The target was a DUF4265 domain-containing protein from an unclassified Arthrobacter.

Target sequence: MDEYRLHPSLVTHWRAGVLEPWPDAKAATETVWLPLPEGTDGVRYWEGLNGRLEPDGTVTVLGVPAYAYDLNLGDRVAVVRSPKGSFVATGITHDAGNYTFRFFLLDPDDKTAWYPLAQEFAAVGCLIDVLSPHLTALSCVPKASQSVADRLAQLEEQGTLQYETGRTINV

Starting minibinder sequence: MISDEDERKRKKIEVLEAIFAVLEYAKEKLGDEEKYKEFKDKIYNSSKSYREIFKEFFGDKEPDDEYINRAINFLEKEK

Here is the predicted structure of the unmutated complex.
């Protein structure tokens, strides 16, 4: 059995005081599917990210991974086609150097608190990929990664959210 | 480099996502704000297992959504 976790919206960035679709994400032509670790129930999970097919047959990732680890926005992946014609990632061919964070908001009944937080991180240069009212993925350049992590840690200590990094190996 | 702290953080979000899925299911299926609040309180504060709490509110009937049944099983393993 397979379960699919498609990103419901385009990556956004901060422009003129608002979050709006990131122009590069609007140029996405494909969905690339990533195998996630098998769950304890024997179900295979997949994350579907927006991507752009390159002339050499690789795909550039234009979504911010919310479940996959060690794949980041801007990375390029090798792909194969599934029997249904979908692209499935088989390996990273180029690491673009971006960092990924995810945060999960802790009030199950508050569906709006994500927006001011997304604005805050976007205002300091993060790209924002919203998965649900409680789960948001952030992409940032390496130079910003420590300050983003520090802010997330502060919010976690305050009891606002839990966060994680998408990289399992620091650079 | 470091993986134990990162692994704990990764697991926390997986657990929270599963809990919130179960809470959203209960909110929809119970249909009663007071019953939902009682369910939520037990999810956060009771020493009973998640399966026992689910059974208290829904009886011996398994969830009619297989994703929710898998979420409860995942939570039982992680508790």
């Amino acid at each position: 059995m397979d379960e699919y976790r498609l990103h419901p919206s385009l990556v956004t960035h901060w422009r003129a005081g608002v979050l709006e679709p990131w122009p590069d994400a609007k140029a996405a032509t494909e969905t690339v599917w990533l195998p996630l670790p098998e769950g304890t129930d024997g179900v295979r999970y997949w994350e579907g990210l927006n991507g752009r097919l390159e002339p050499d047959g690789t795909v550039t990732v234009l979504g911010v991974p919310a479940y996959a680890y060690d794949l980041n926005l801007g990375d390029r992946v090798a792909v194969v086609r599934s029997p249904k014609g979908s692209f499935v990632a088989t390996g990273i061919t180029h690491d673009a150097g971006n960092y990924t964070f995810r945060f999960f908001l802790l009030d199950p009944d508050d569906k709006t608190a994500w927006y001011p937080l997304a604005q805050e991180f976007a205002a300091v240069g993060c790209l924002i990929d919203v998965l649900s009212p409680h789960l948001t993925a952030l992409s940032c350049v390496p130079k910003a990664s420590q300050s983003v992590a520090d802010r997330l840690a502060q919010l976690e200590e305050q009891g606002t959210l839990q966060y994680e990094t998408g990289r399992t190996i620091n650079v | 480099m470091i993986s134990d702290e990162d692994e704990r953080k990764r697991k926390k979000i997986e657990v929270l996502e599963a809990i919130f899925a179960v809470l959203e299911y209960a909110k929809e299926k119970l249909g009663d704000e007071e019953k939902y609040k009682e369910f939520k309180d037990k999810i956060y504060n009771s020493s009973k297992s998640y399966r026992e709490i689910f059974k208290e509110f829904f009886g011996d009937k398994e969830p009619d959504d297989e994703y929710i049944n898998r979420a409860i099983n995942f939570l039982e393993k992680e508790k």

All structures, and every judgment of whether binding rose, fell or held steady, were computed rather than measured.

## Trial 1: R10Y and K77E

R10Y with K77E was a large predicted loss for binding relative to the starting design, which served as the first template. In binder helix 1, Y10 lay against target Y69 as the arginine had, adding a backbone hydrogen bond. In helix 4, E77 hydrogen-bonded to target T40, which the lysine had rested against. Elsewhere, binder K12 gained a salt bridge to target E156, but binder R70 lost its bridge to target D41, and binder I13 left target Q162. These losses may have outweighed the gains, though neither mutation could be blamed individually.

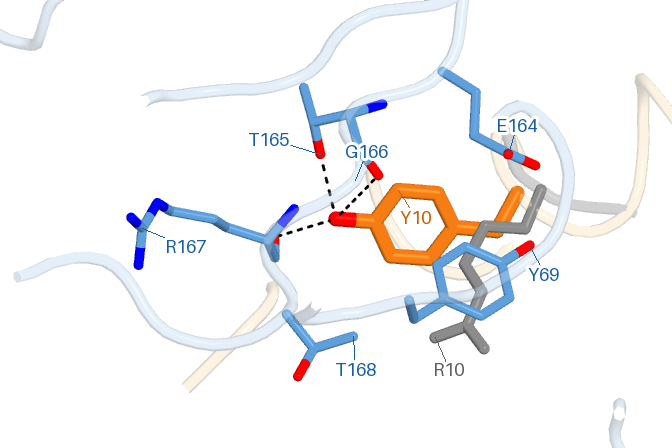
R10Y near target Y69 and E164, with the old side chain in gray, the new one in orange and target residues in blue. These views use one predicted model apiece and draw its polar contacts as dashes; the text goes by what most predictions agree on, which may be fewer bonds.

## Trial 2: E14Q and L16F

With E14Q and L16F, both in helix 1, predicted binding deteriorated sharply from the template's. Binder E14 had made no lasting contact, whereas L16 had nestled against target F104, L106 and Q162. The variant could not be placed reliably on the target, so there were no new contacts to interpret.

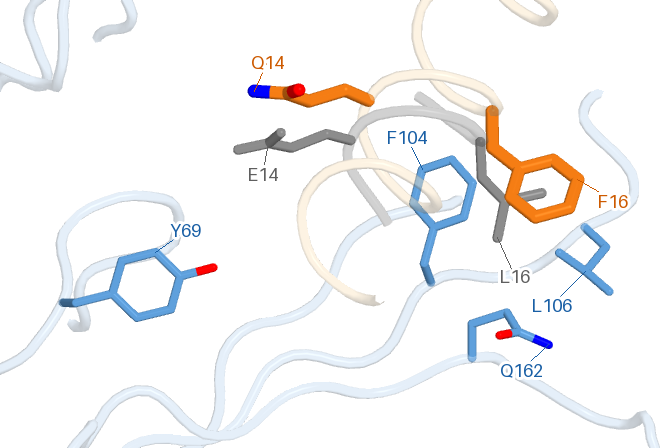
L16F and E14Q, shown with target Y69, F104, L106 and Q162.

## Trial 3: E17Q and F74L

E17Q with F74L appeared to impair modelled binding severely. Binder E17, in helix 1, had formed a salt bridge with target R5, hydrogen-bonded to target Y67 and leaned on both Y67 and F104. Glutamine, similar in size but uncharged, kept only the F104 contact. In helix 4, F74 had merely grazed target T40, and L74 made no consistent contact. Position 17 was the likelier cause, although the paired mutations left this open.

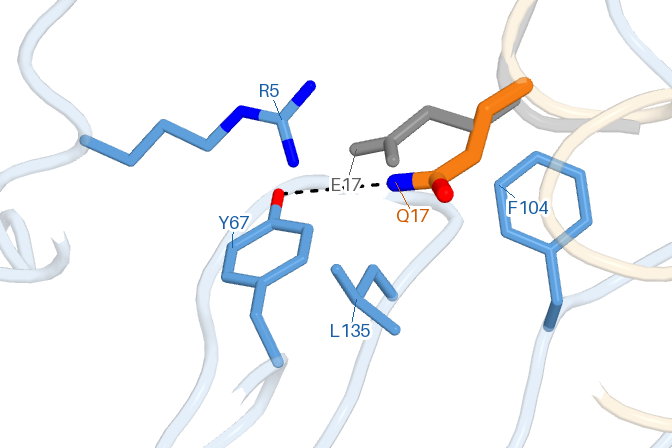
E17Q beside target R5, Y67 and F104.

## Trial 4: E17D

E17D alone was a major loss for predicted binding. Aspartate preserved the charge but was one methylene shorter, and it too touched only target F104, giving up R5 and Y67. Binder K9 also came away from target Y163. Charge alone was evidently insufficient, suggesting that the carboxylate needed glutamate's reach.

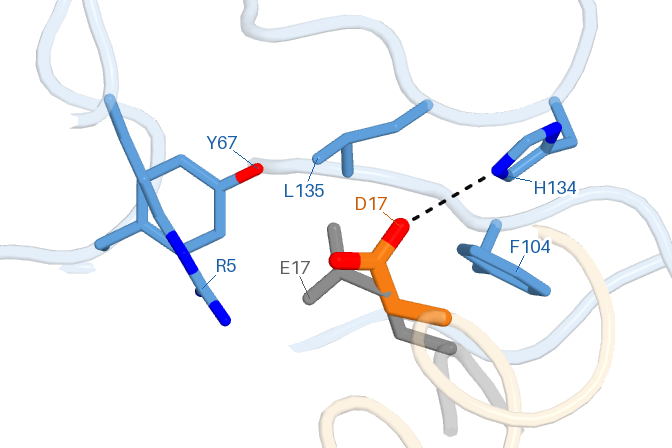
E17D with target R5, Y67, F104 and H134.

## Trial 5: E17S and K40V

For E17S and K40V, computed binding fell far below the template's. Serine lacked the length and charge that binder E17 had brought to target R5 and Y67. In helix 2, valine could not reproduce the salt bridge from K40 to target D109. No dependable binding arrangement emerged, and the two effects could not be separated.

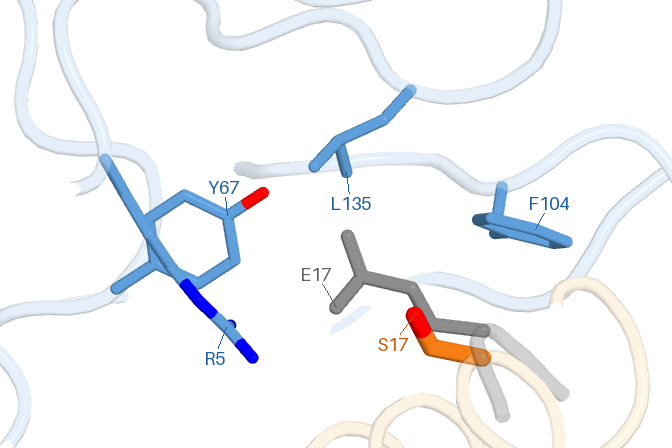
E17S near target R5, Y67 and F104, with the variant overlaid on the earlier design's pose.

## Trial 6: D6Q

D6Q appeared to improve predicted binding. Early in helix 1, binder D6 had only brushed target T165, R167 and T168. Q6 hydrogen-bonded to T165 and to the backbone of R167, and settled against T168. The longer side chain probably helped by reaching this stretch with an amide, which can donate hydrogen bonds as well as accept them. This variant became the template.

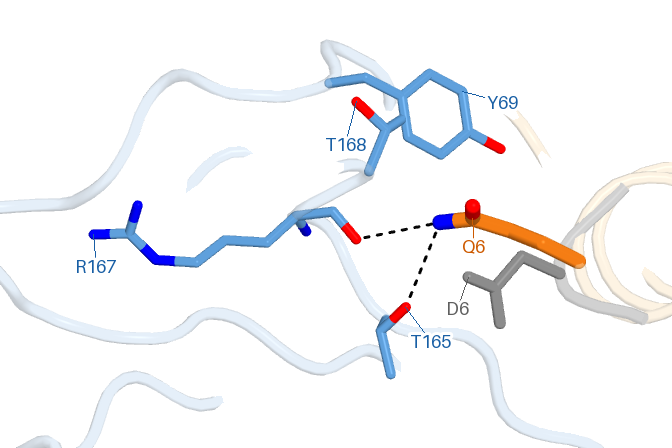
D6Q alongside target T165, R167 and T168.

## Trial 7: L16F

L16F, this time alone, was a substantial predicted loss for binding. The phenylalanine met the same target residues as the leucine: F104, L106 and Q162. However, binder I13, one helical turn away, lost target Q162 and Y163, and a new salt bridge from binder K40 to target D107 did not compensate. The bulkier ring may have disturbed its neighbor's fit, which could also have contributed in trial 2.

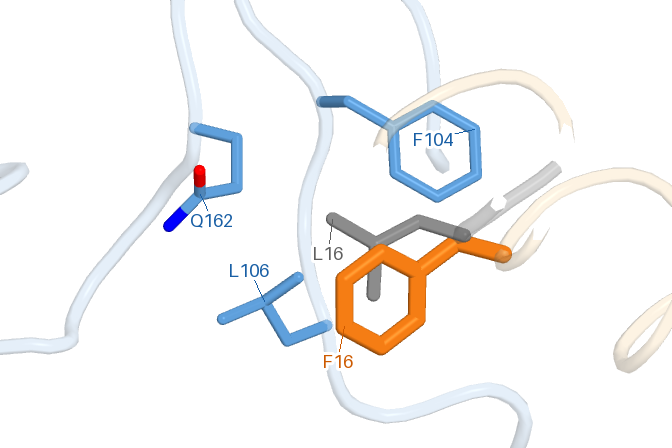
L16F against target F104, L106 and Q162.

## Trial 8: F20Y

With F20Y, modelled binding deteriorated relative to the template. Binder F20, in helix 1, had sat among target F104, L106, D107, P108 and H134. Tyrosine retained all of these and added hydrogen bonds to the target backbone at L105, L106 and D107, so the contacts did not explain the decline. Possibly, burying the hydroxyl cost more than those bonds repaid.

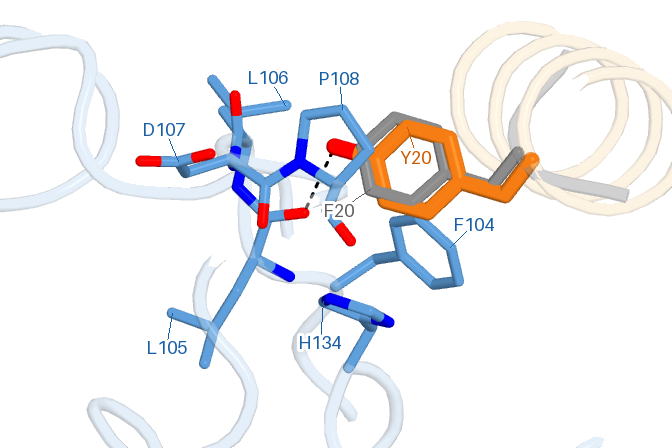
F20Y among target F104, L105, L106, D107, P108 and H134.

## Trial 9: E17N and Y36S

E17N with Y36S appeared to weaken predicted binding greatly. Short and neutral, binder N17 kept target F104 but lost R5 and Y67, as glutamine and aspartate had. In helix 2, Y36 had lain against target D109 and hydrogen-bonded to it, while the small serine made no stable contact. Binder R10 picked up target P37, but binder R70 lost its salt bridge to target D41. Either mutation could have contributed.

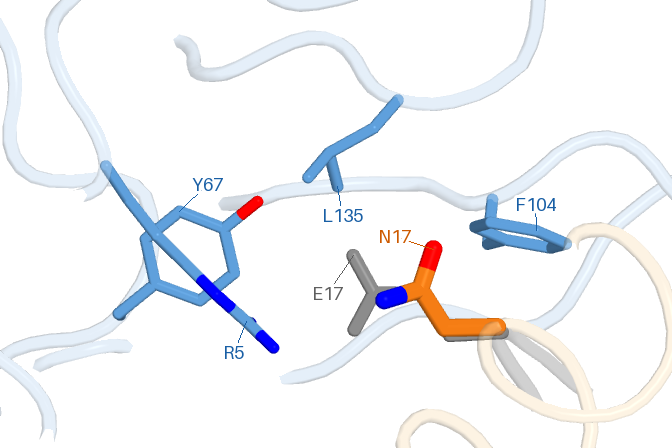
E17N near target R5, Y67 and F104.

## Trial 10: I2L and Y67K

I2L with Y67K was a predicted gain for binding. In the binder's N-terminal loop, I2 had touched target T168, and the differently branched leucine reached target Y69 as well. In helix 4, the binder's own Y67 had only skimmed target R5 and Y45, whereas K67 lay against target E3 and formed a salt bridge with it. Binder K9 also gained contact with target E164. Broader nonpolar contact and complementary charge were both plausible reasons, but neither was isolated. Both mutations joined D6Q in the new template.

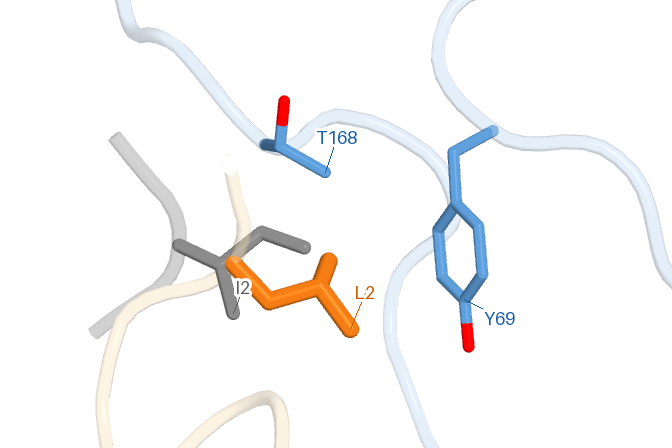
I2L next to target Y69 and T168.

## Trial 11: D4S and D32S

With D4S and D32S, the template's computed binding persisted essentially unchanged. Neither binder position, 4 in helix 1 or 32 in a loop, engaged the target consistently before or after, which probably explained why removing their charges mattered little. The template was retained.

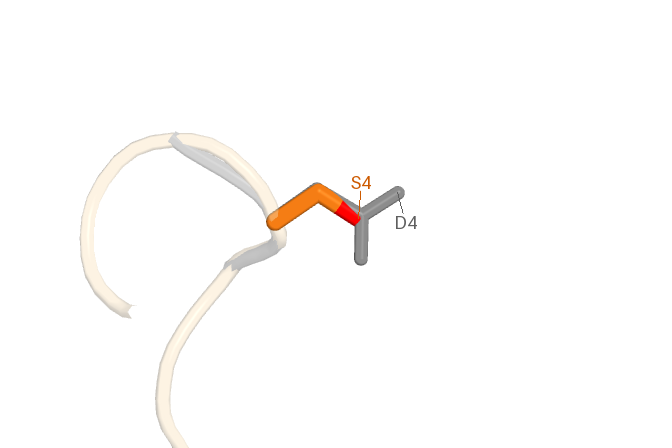
D4S, with no target residue close enough to be drawn.

## Trial 12: R10T

R10T appeared to impair modelled binding heavily. The short threonine lost the contact that binder R10 had made with target Y69, and the binder shifted on the target. Binder L2 left target T168, binder Q6 lost its hydrogen bond to the target R167 backbone, and binder I13 left target Q162. Arginine's long side chain may therefore have steadied this whole end of helix 1.

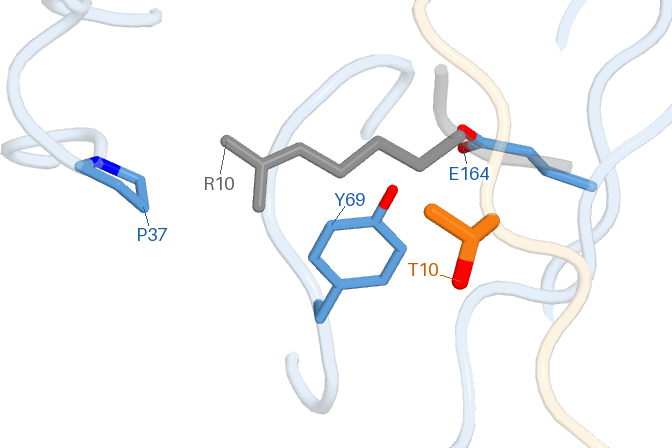
R10T with target P37, Y69 and E164.

## Trial 13: D4S

D4S alone was predicted to be roughly binding-neutral. As in trial 11, neither aspartate nor serine at this binder position held on to the target. Binder K9 gained a hydrogen bond to the backbone of target Y163 without evident benefit, and the mutation was not carried forward.

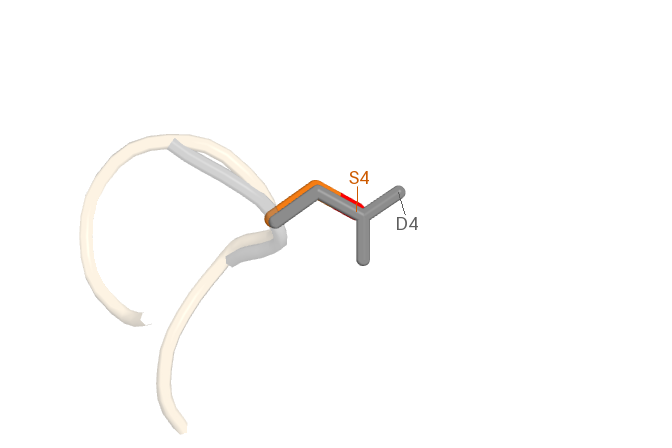
D4S, with no target residue within drawing range.

## Trial 14: E62D and I68V

For E62D and I68V, predicted binding stayed about level with the template's. These conservative mutations shortened side chains in a binder loop and in helix 4, respectively. Neither position had a persistent target contact in either design, so there was presumably little to lose. Neither mutation was kept.

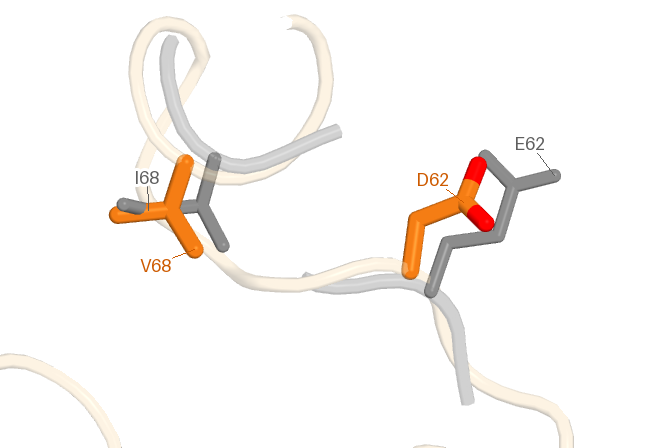
E62D and I68V, with no target residue near enough to show.

## Trial 15: F20S

F20S appeared to damage predicted binding badly. Without the ring, binder position 20 retained only target P108, losing F104, L106, D107 and H134. A salt bridge from binder K40 to target D107 and a hydrogen bond from binder Y44 to the target L106 backbone did not make up for this. Together with F20Y, this suggested that the site preferred a large, wholly nonpolar side chain.

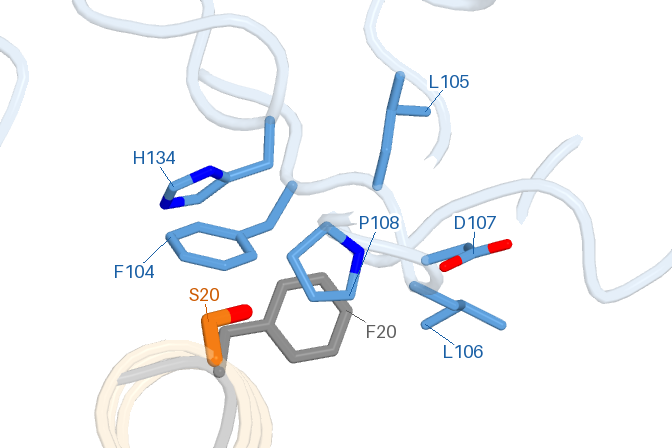
F20S facing target F104, L106, D107, P108 and H134.

## What the target wanted

The best design was the template from trial 10, carrying I2L, D6Q and Y67K. It had a confidently modelled interface and was predicted to bind far better than the starting design.

Final sequence: MLSDEQERKRKKIEVLEAIFAVLEYAKEKLGDEEKYKEFKDKIYNSSKSYREIFKEFFGDKEPDDEKINRAINFLEKEK

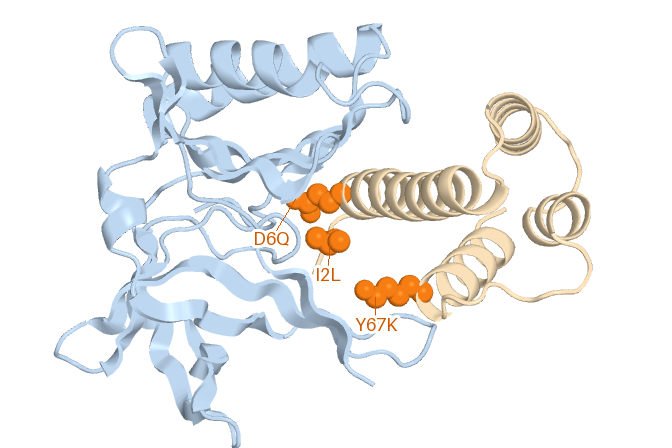
The final complex, with the target in pale blue, the binder in pale orange and the side chains that differ from the start as orange spheres.

The predictions favored a nonpolar stripe along binder helix 1, with I13, L16 and F20 gathered around target F104. Position 16 did better with leucine than phenylalanine, and position 20 did better with phenylalanine than tyrosine or serine. Beside this stripe, they favored glutamate at 17, hydrogen-bonded to target Y67, although its salt bridge to target R5 was absent from the final model. Arginine was preferred at 10, against target Y69.

The predicted gains came at the edges, from glutamine at binder position 6 reaching the target R167 backbone, and from leucine at 2 combined with lysine at 67. Complementary charges also ringed the final interface, though most were never tested alone. Binder K9 paired with target E156, binder E24 with target K111, binder K27 and K40 with target D109, binder K67 with target E3, and binder R70 with target E3 and D41. Binder Y36 added a hydrogen bond to target D109.

The mutations tried at noncontacting binder positions 4, 32, 62 and 68 made little difference. The predictions argued against shortening the side chains at 10, 17 or 20, enlarging the one at 16, or assuming that extra hydrogen bonds meant a better design.